# Mutating a helical minibinder against elongation factor P

The starting design was a minibinder of 67 residues that laid two helices across a surface, made mostly of strands, on elongation factor P from Blochmannia.

Target sequence: MLYNINELKVGLKVIQNKEPYVIIKNECIKPGKGQSFNRVRFKQIKSGKILEKTLKPGDLVESANIVETELIYVYRDRDLWFFMNRDSFDQISVHFDILGKSVKWMVEQLVYVVVFWDNNPILVIPPEFIKLKIIKTNLITKNISTASGNKLAVVSTGAVVKVPFFIQSGELIKVNTHSGSYISRIK

Starting binder sequence: WSKEDLREVLRAYVRAHLALRKAEHHGHHHSHRLRKSIRPLKEYLRELMKYFFEKEEDEDEDDEDEQ

Binder helix 1 ran over the target's V74, Y75, F82, M84 and Q91, with its early turns beside target E108 and Q109. Helix 2 covered target I72, M84, R86 and F89.

All structures and changes in binding described here were predicted, and none was measured. Each round mutated the template, meaning the best design up to that point, and was judged against it.

## Round 1: R11→H

Binder R11, in helix 1, rested on target Y75 and formed a salt bridge with target E108. With R11→H, the predicted consequence was enhanced binding.

Histidine kept the contact with Y75 and hydrogen-bonded to both E108 and the backbone of target V74. A compact ring able to reach two polar partners probably suited this spot better than a long, flexible arginine. The variant became the template.

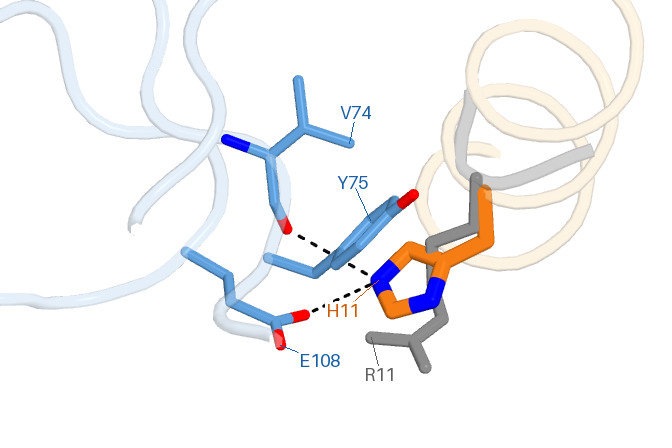
R11→H beside target V74, Y75 and E108, with the old side chain in gray, the new one in orange and target residues in blue. Dashes in these pictures mark polar contacts in a single prediction; some don't hold up in repeat predictions, and the text doesn't count them.

## Round 2: Y13→F

Binder Y13, in helix 1, lay against target M84 and F89. On mutation to phenylalanine, predicted binding suffered badly.

The variant could not be placed reliably on the target. Only a hydroxyl had been removed, and the tyrosine's contacts did not explain why that mattered so much. Y13 stayed.

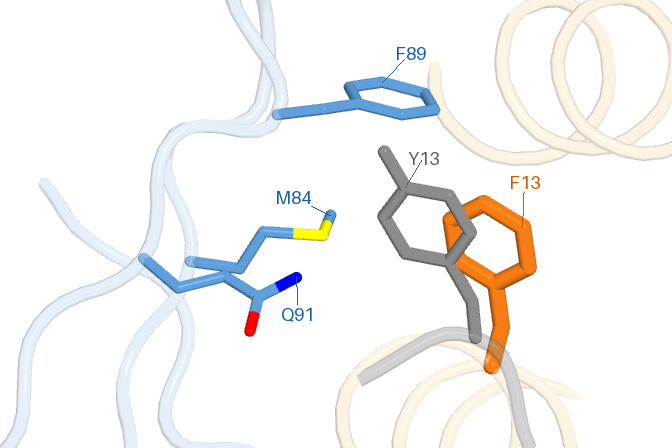
Y13→F, with the variant laid onto the earlier design's pose, near target M84, F89 and Q91.

## Round 3: K3→R + E57→L

Binder K3, early in helix 1, made a backbone hydrogen bond with target Q109. Binder E57, in helix 2, had paired with target R86 in the starting design but had no steady partner in this template. Together the mutations improved predicted affinity.

R3 kept the backbone bond and added a second hydrogen bond to Q109, while L57 made no lasting contact. Arginine's extra donors offered a plausible reason, although neither mutation was tested alone. Both were carried forward.

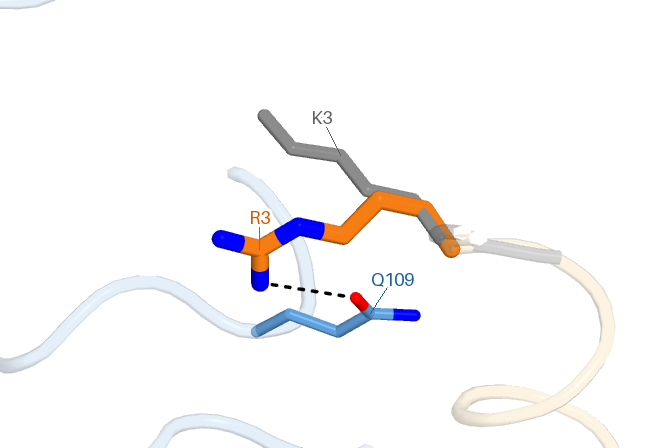
K3→R beside target Q109.

## Round 4: R7→F + R21→K

In helix 1, binder R7 formed a salt bridge with target E108, and binder R21 only grazed target Q91. With R7→F + R21→K, the modelled association deteriorated sharply.

No dependable pose emerged. Phenylalanine cannot pair with a carboxylate, so the missing salt bridge was the likelier cause, but this round could not separate the two mutations. Neither was kept.

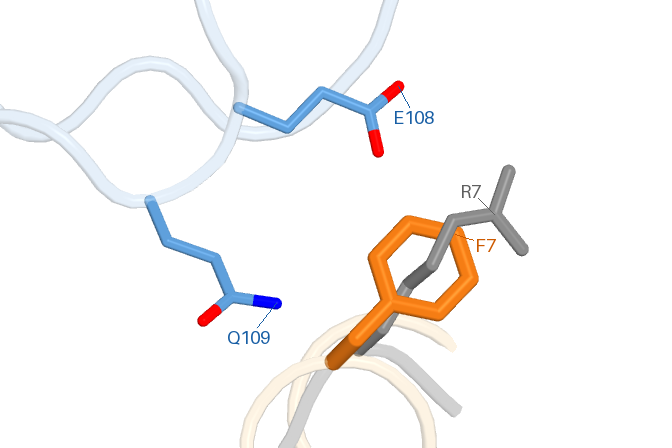
R7→F near target E108 and Q109.

## Round 5: R3→Y + V14→M

Binder R3 held target Q109 through two hydrogen bonds, and binder V14, midway along helix 1, sat among target V74, Y75 and Q91. The R3→Y + V14→M change greatly hurt predicted binding.

Y3 leaned on Q109 but retained only the backbone bond. M14 reached further, adding target F82 and M84, yet binder H11 lost its bond to target E108, and binder R15 and H17 stopped packing on target Y75 and Q91, respectively. The longer methionine may have displaced the helix, though the change at position 3 could also have contributed. The template stood.

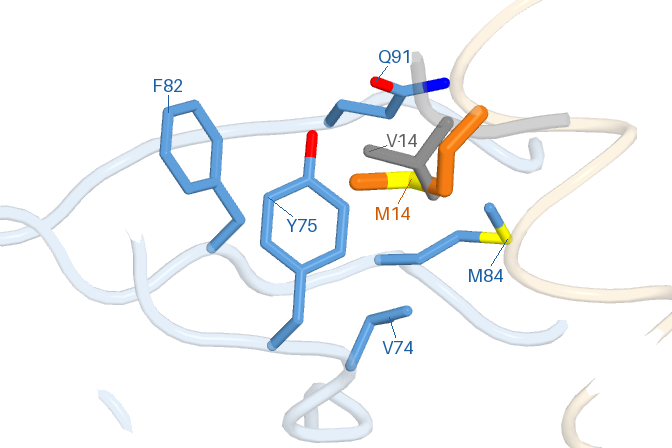
V14→M among target V74, Y75, F82, M84 and Q91.

## Round 6: L10→A

Binder L10, in helix 1, nestled against target V74 and M84. The computed outcome for L10→A was a large loss.

Alanine scarcely reached either residue. Binder R7 gained packing on target E108, but binder H11 lost both hydrogen bonds and R15 left target Y75. Leucine apparently both filled a hydrophobic space and steadied its neighbours, so it was retained.

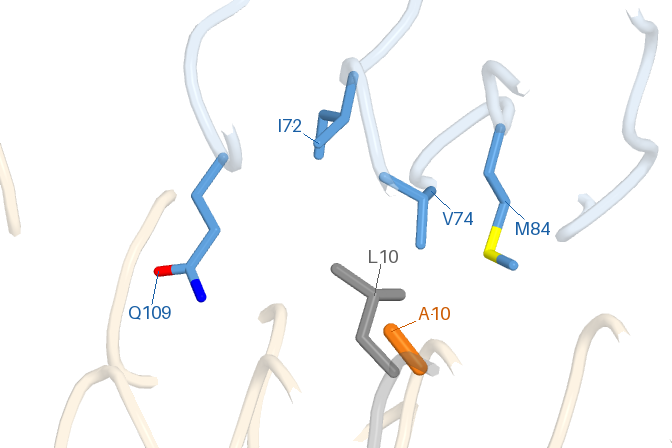
L10→A near target I72, V74, M84 and Q109.

## Round 7: L45→I + F53→Y

In helix 2, binder L45 contacted target M84 and F89, and binder F53 contacted target I72 and V111. The predicted effect of L45→I + F53→Y was impaired binding.

Y53 kept the old contacts, added target R86 and hydrogen-bonded to the backbone of target Q109. However, I45 touched only F89, and binder L10 lost target V74. Isoleucine branches closer to the backbone than leucine, and this shape may have spoiled the hydrophobic packing. The pair was discarded.

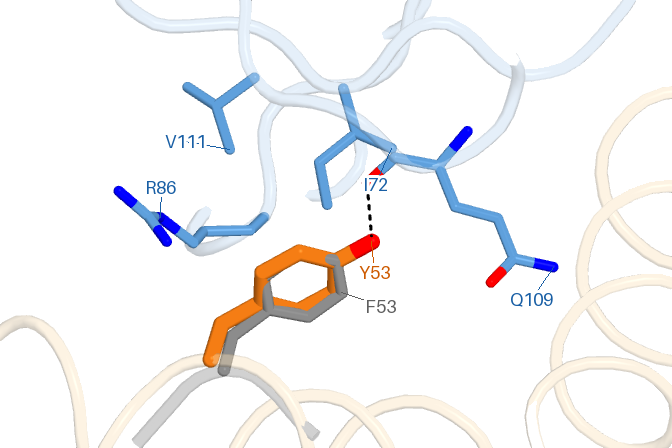
F53→Y among target I72, R86, Q109 and V111.

## Round 8: H17→N + F53→Y

Binder H17, in helix 1, touched and hydrogen-bonded to target Q91, while binder F53 again started against target I72 and V111. With this pair, predicted binding improved.

N17 preserved both interactions with Q91. Y53 packed on I72, R86 and V111, made a backbone hydrogen bond with R86 and bonded to the backbone of target Q109. Binder V14 gained target F82 and a backbone bond with Q91, and binder R21 bonded to the Q91 backbone, although binder M49 lost target M84.

The smaller asparagine may have let helix 1 settle while tyrosine anchored helix 2, but neither was isolated. The result also suggested that L45→I had been the liability in round 7. Both mutations entered the template.

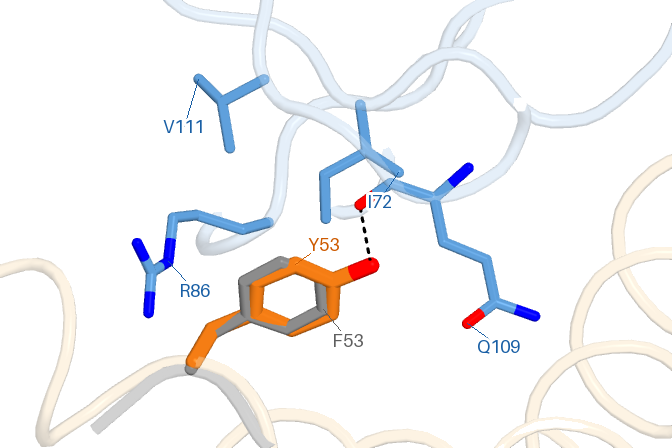
F53→Y with target I72, R86, Q109 and V111.

## Round 9: R21→K + L57→T

Binder R21 now lay against target Q91 and bonded to its backbone, while binder L57 had no regular partner. The mutations left predicted affinity about as it was.

K21 let go of Q91, and T57 just brushed target R86. Unless the two effects cancelled, the R21 bond was worth little, which also pointed to R7→F as the trouble in round 4. The template was unchanged.

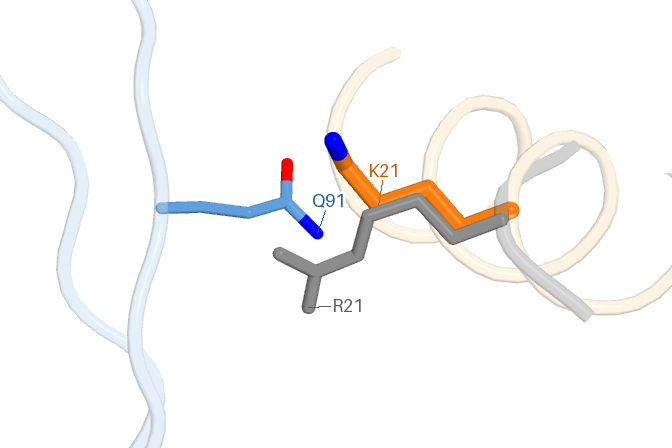
R21→K near target Q91.

## Round 10: D62→L + E66→L

Binder D62 and E66 lay in the acidic tail, without stable target contacts. With both changed to leucine, the modelled association seemed to hold.

Neither leucine engaged the target, presumably because the tail lay outside the interface. They were not adopted.

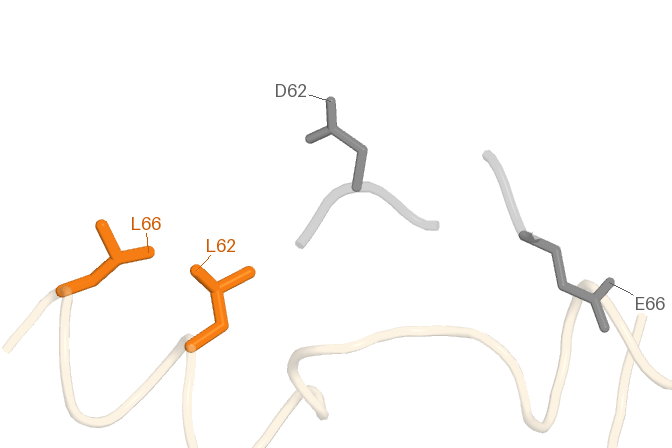
D62→L + E66→L, with the old binder laid onto the new pose and no target residue close enough to draw.

## Round 11: V14→I

Binder V14 fitted among target V74, Y75, F82 and Q91, with a backbone bond to Q91. The V14→I change hurt predicted binding.

Isoleucine exchanged F82 for target M84 and lost the backbone bond. Binder R46 gained a bond to the backbone of target D87, but binder H11 lost both hydrogen bonds and R15 came off target Y75. The echo of methionine in round 5 suggested a space too tight for even one more carbon. Valine stayed.

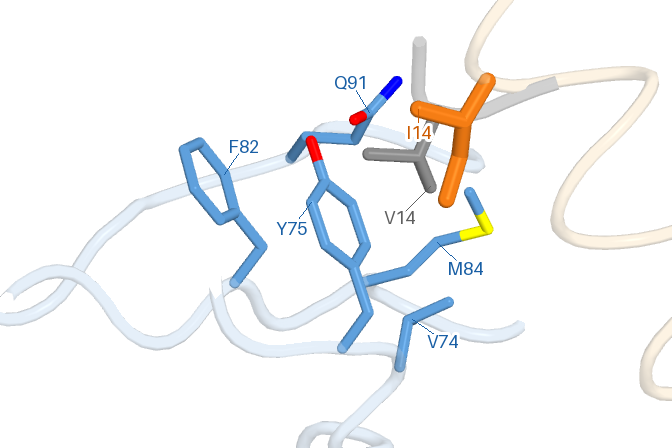
V14→I among target V74, Y75, F82, M84 and Q91.

## Round 12: H25→A + D62→L

Neither binder H25, in helix 1, nor D62, in the tail, touched the target consistently. The computed outcome for H25→A + D62→L was a wash.

The replacements were equally detached, so these positions probably had little bearing on the interface. The template remained as before.

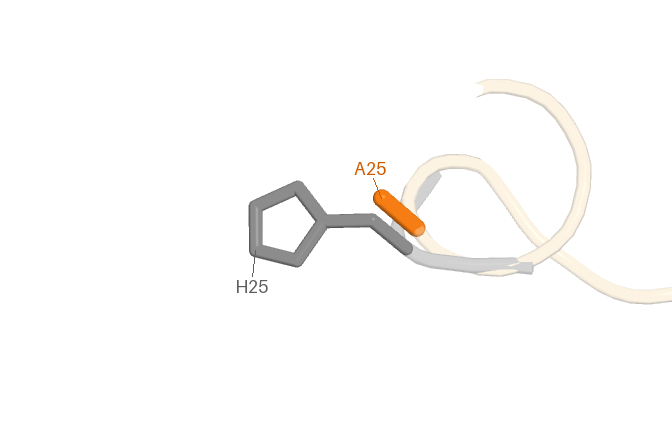
H25→A, with no target residue close enough to draw.

## Round 13: R7→Y + V14→T

Binder R7 supplied the salt bridge to target E108, and binder V14 filled the space among target V74, Y75, F82 and Q91. With R7→Y + V14→T, severe impairment of binding was predicted.

Y7 only skimmed target E108 and Q109. T14 kept Y75 and hydrogen-bonded to Q91 but lost V74 and F82. Binder H11, Y13 and R15 each lost an interaction, while binder R46 and M49 picked up target D87 and M84, respectively. Threonine is close to valine in size, so its polarity may have been the problem, but the missing salt bridge could equally have been responsible. Both were dropped.

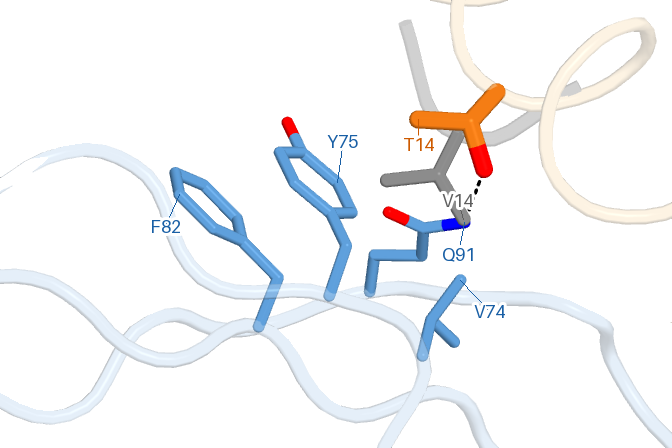
V14→T among target V74, Y75, F82 and Q91.

## Round 14: E66→L

Binder E66, in the tail, had no persistent target partner. With leucine there, predicted binding was essentially unaffected.

L66 also stayed clear of the target, in keeping with round 10, and was not carried forward.

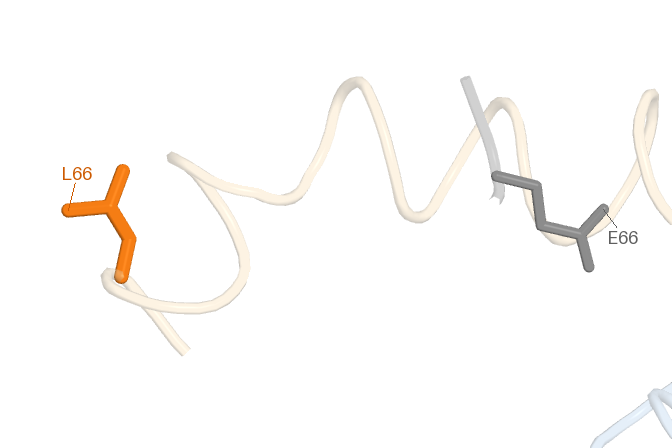
E66→L, with the old binder laid onto the new pose and no target residue close enough to draw.

## Round 15: N17→P + L45→V

Binder N17 touched and hydrogen-bonded to target Q91, and binder L45 spanned target M84 and F89. The pair greatly weakened predicted affinity.

The variant found no convincing position on the target. Proline tends to break a helix and cannot make asparagine's side-chain bond, while valine is shorter than leucine and shares isoleucine's early branch. Either could have done the damage, and neither was kept.

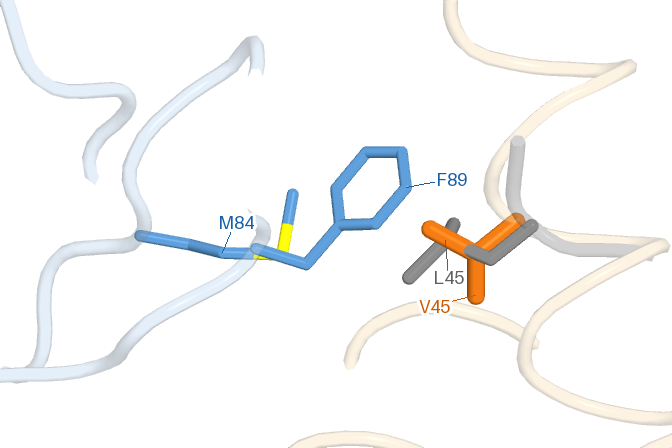
L45→V near target M84 and F89.

## Round 16: L10→Y + Y13→T

Binder L10 covered target V74 and M84, and binder Y13 covered target M84 and F89. With L10→Y + Y13→T, the modelled association deteriorated markedly.

The pose was too uncertain for contacts to be read. Tyrosine may have been too bulky at position 10, just as alanine had seemed too small, and threonine removed the ring at the already sensitive position 13. The template stood.

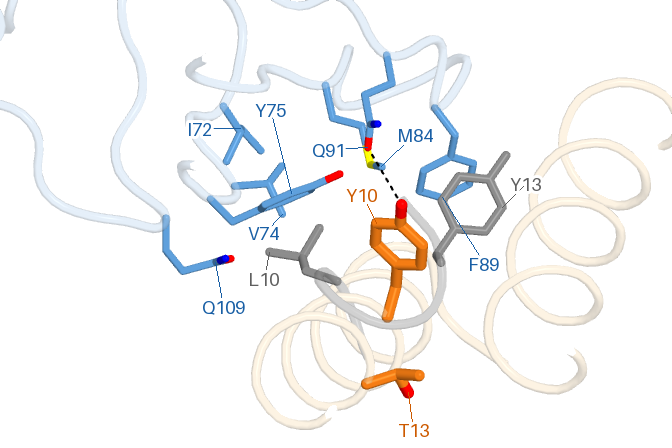
L10→Y + Y13→T near target I72, V74, Y75, M84, F89, Q91 and Q109.

## Round 17: R7→A + Y53→L

Binder R7 paired with target E108, while binder Y53 packed on target I72, R86 and V111 and hydrogen-bonded with R86 and Q109. The R7→A + Y53→L change hurt predicted binding.

A7 barely reached Q109, and L53 held no steady contact. Each helix had lost an anchor, which probably explained the decline, though their shares were unknown. Neither mutation was retained.

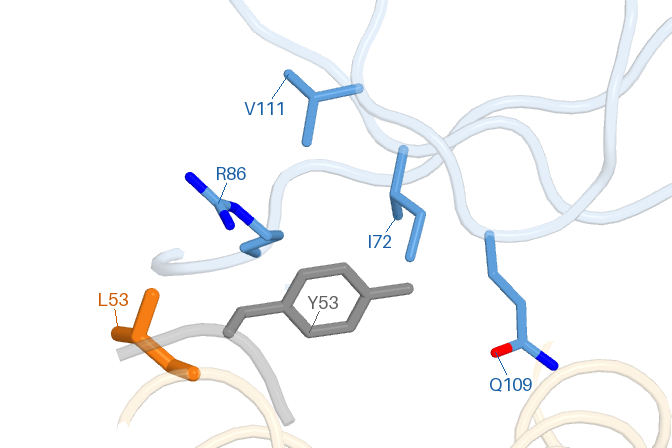
Y53→L near target I72, R86, Q109 and V111.

## The resulting design

The best design was the one from round 8, carrying K3→R + R11→H + H17→N + F53→Y + E57→L. It was predicted to bind far better than the start, with a confidently modelled interface.

Final binder sequence: WSREDLREVLHAYVRANLALRKAEHHGHHHSHRLRKSIRPLKEYLRELMKYFYEKELDEDEDDEDEQ

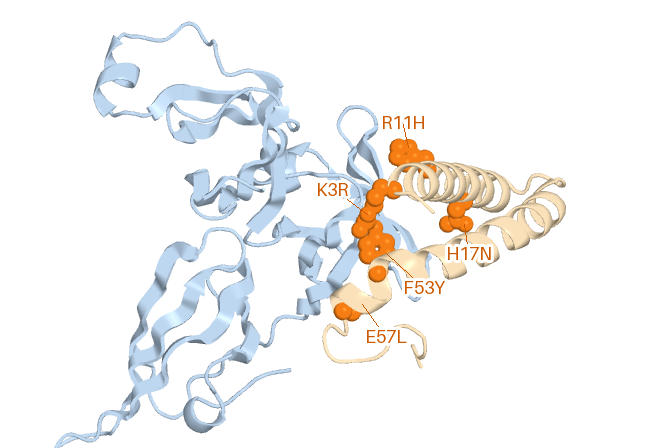
The final complex, with the target in pale blue, the binder in pale orange and the side chains that differ from the start as orange spheres.

## What this target wants from a binder

The predictions favored a closely fitted hydrophobic centre over target V74, Y75, F82, M84 and F89. On the binder, that meant leucine at 10, tyrosine at 13 and valine at 14, each supported by a single mutation, and probably leucine at 45.

Around that centre they favored polar anchors. Binder H11 bridged target E108 and the V74 backbone, and every variant lacking the salt bridge from binder R7 to E108 fared worse, though always with a second mutation. Also favored, in pairs only, were binder R3 facing target Q109, N17 facing target Q91, and Y53 lying on target I72, R86 and V111 while bonding to the Q109 backbone.

The changes to avoid, by these predictions, were shrinking binder position 10, enlarging 14 and removing the hydroxyl at 13. Less certainly, the same went for bulk at 10, polarity at 14, an uncharged residue at 7, proline at 17, early branching at 45 and loss of the ring at 53. Binder positions 21, 25, 57, 62 and 66 appeared to tolerate the substitutions tried, with no clear gain attributable to any of them.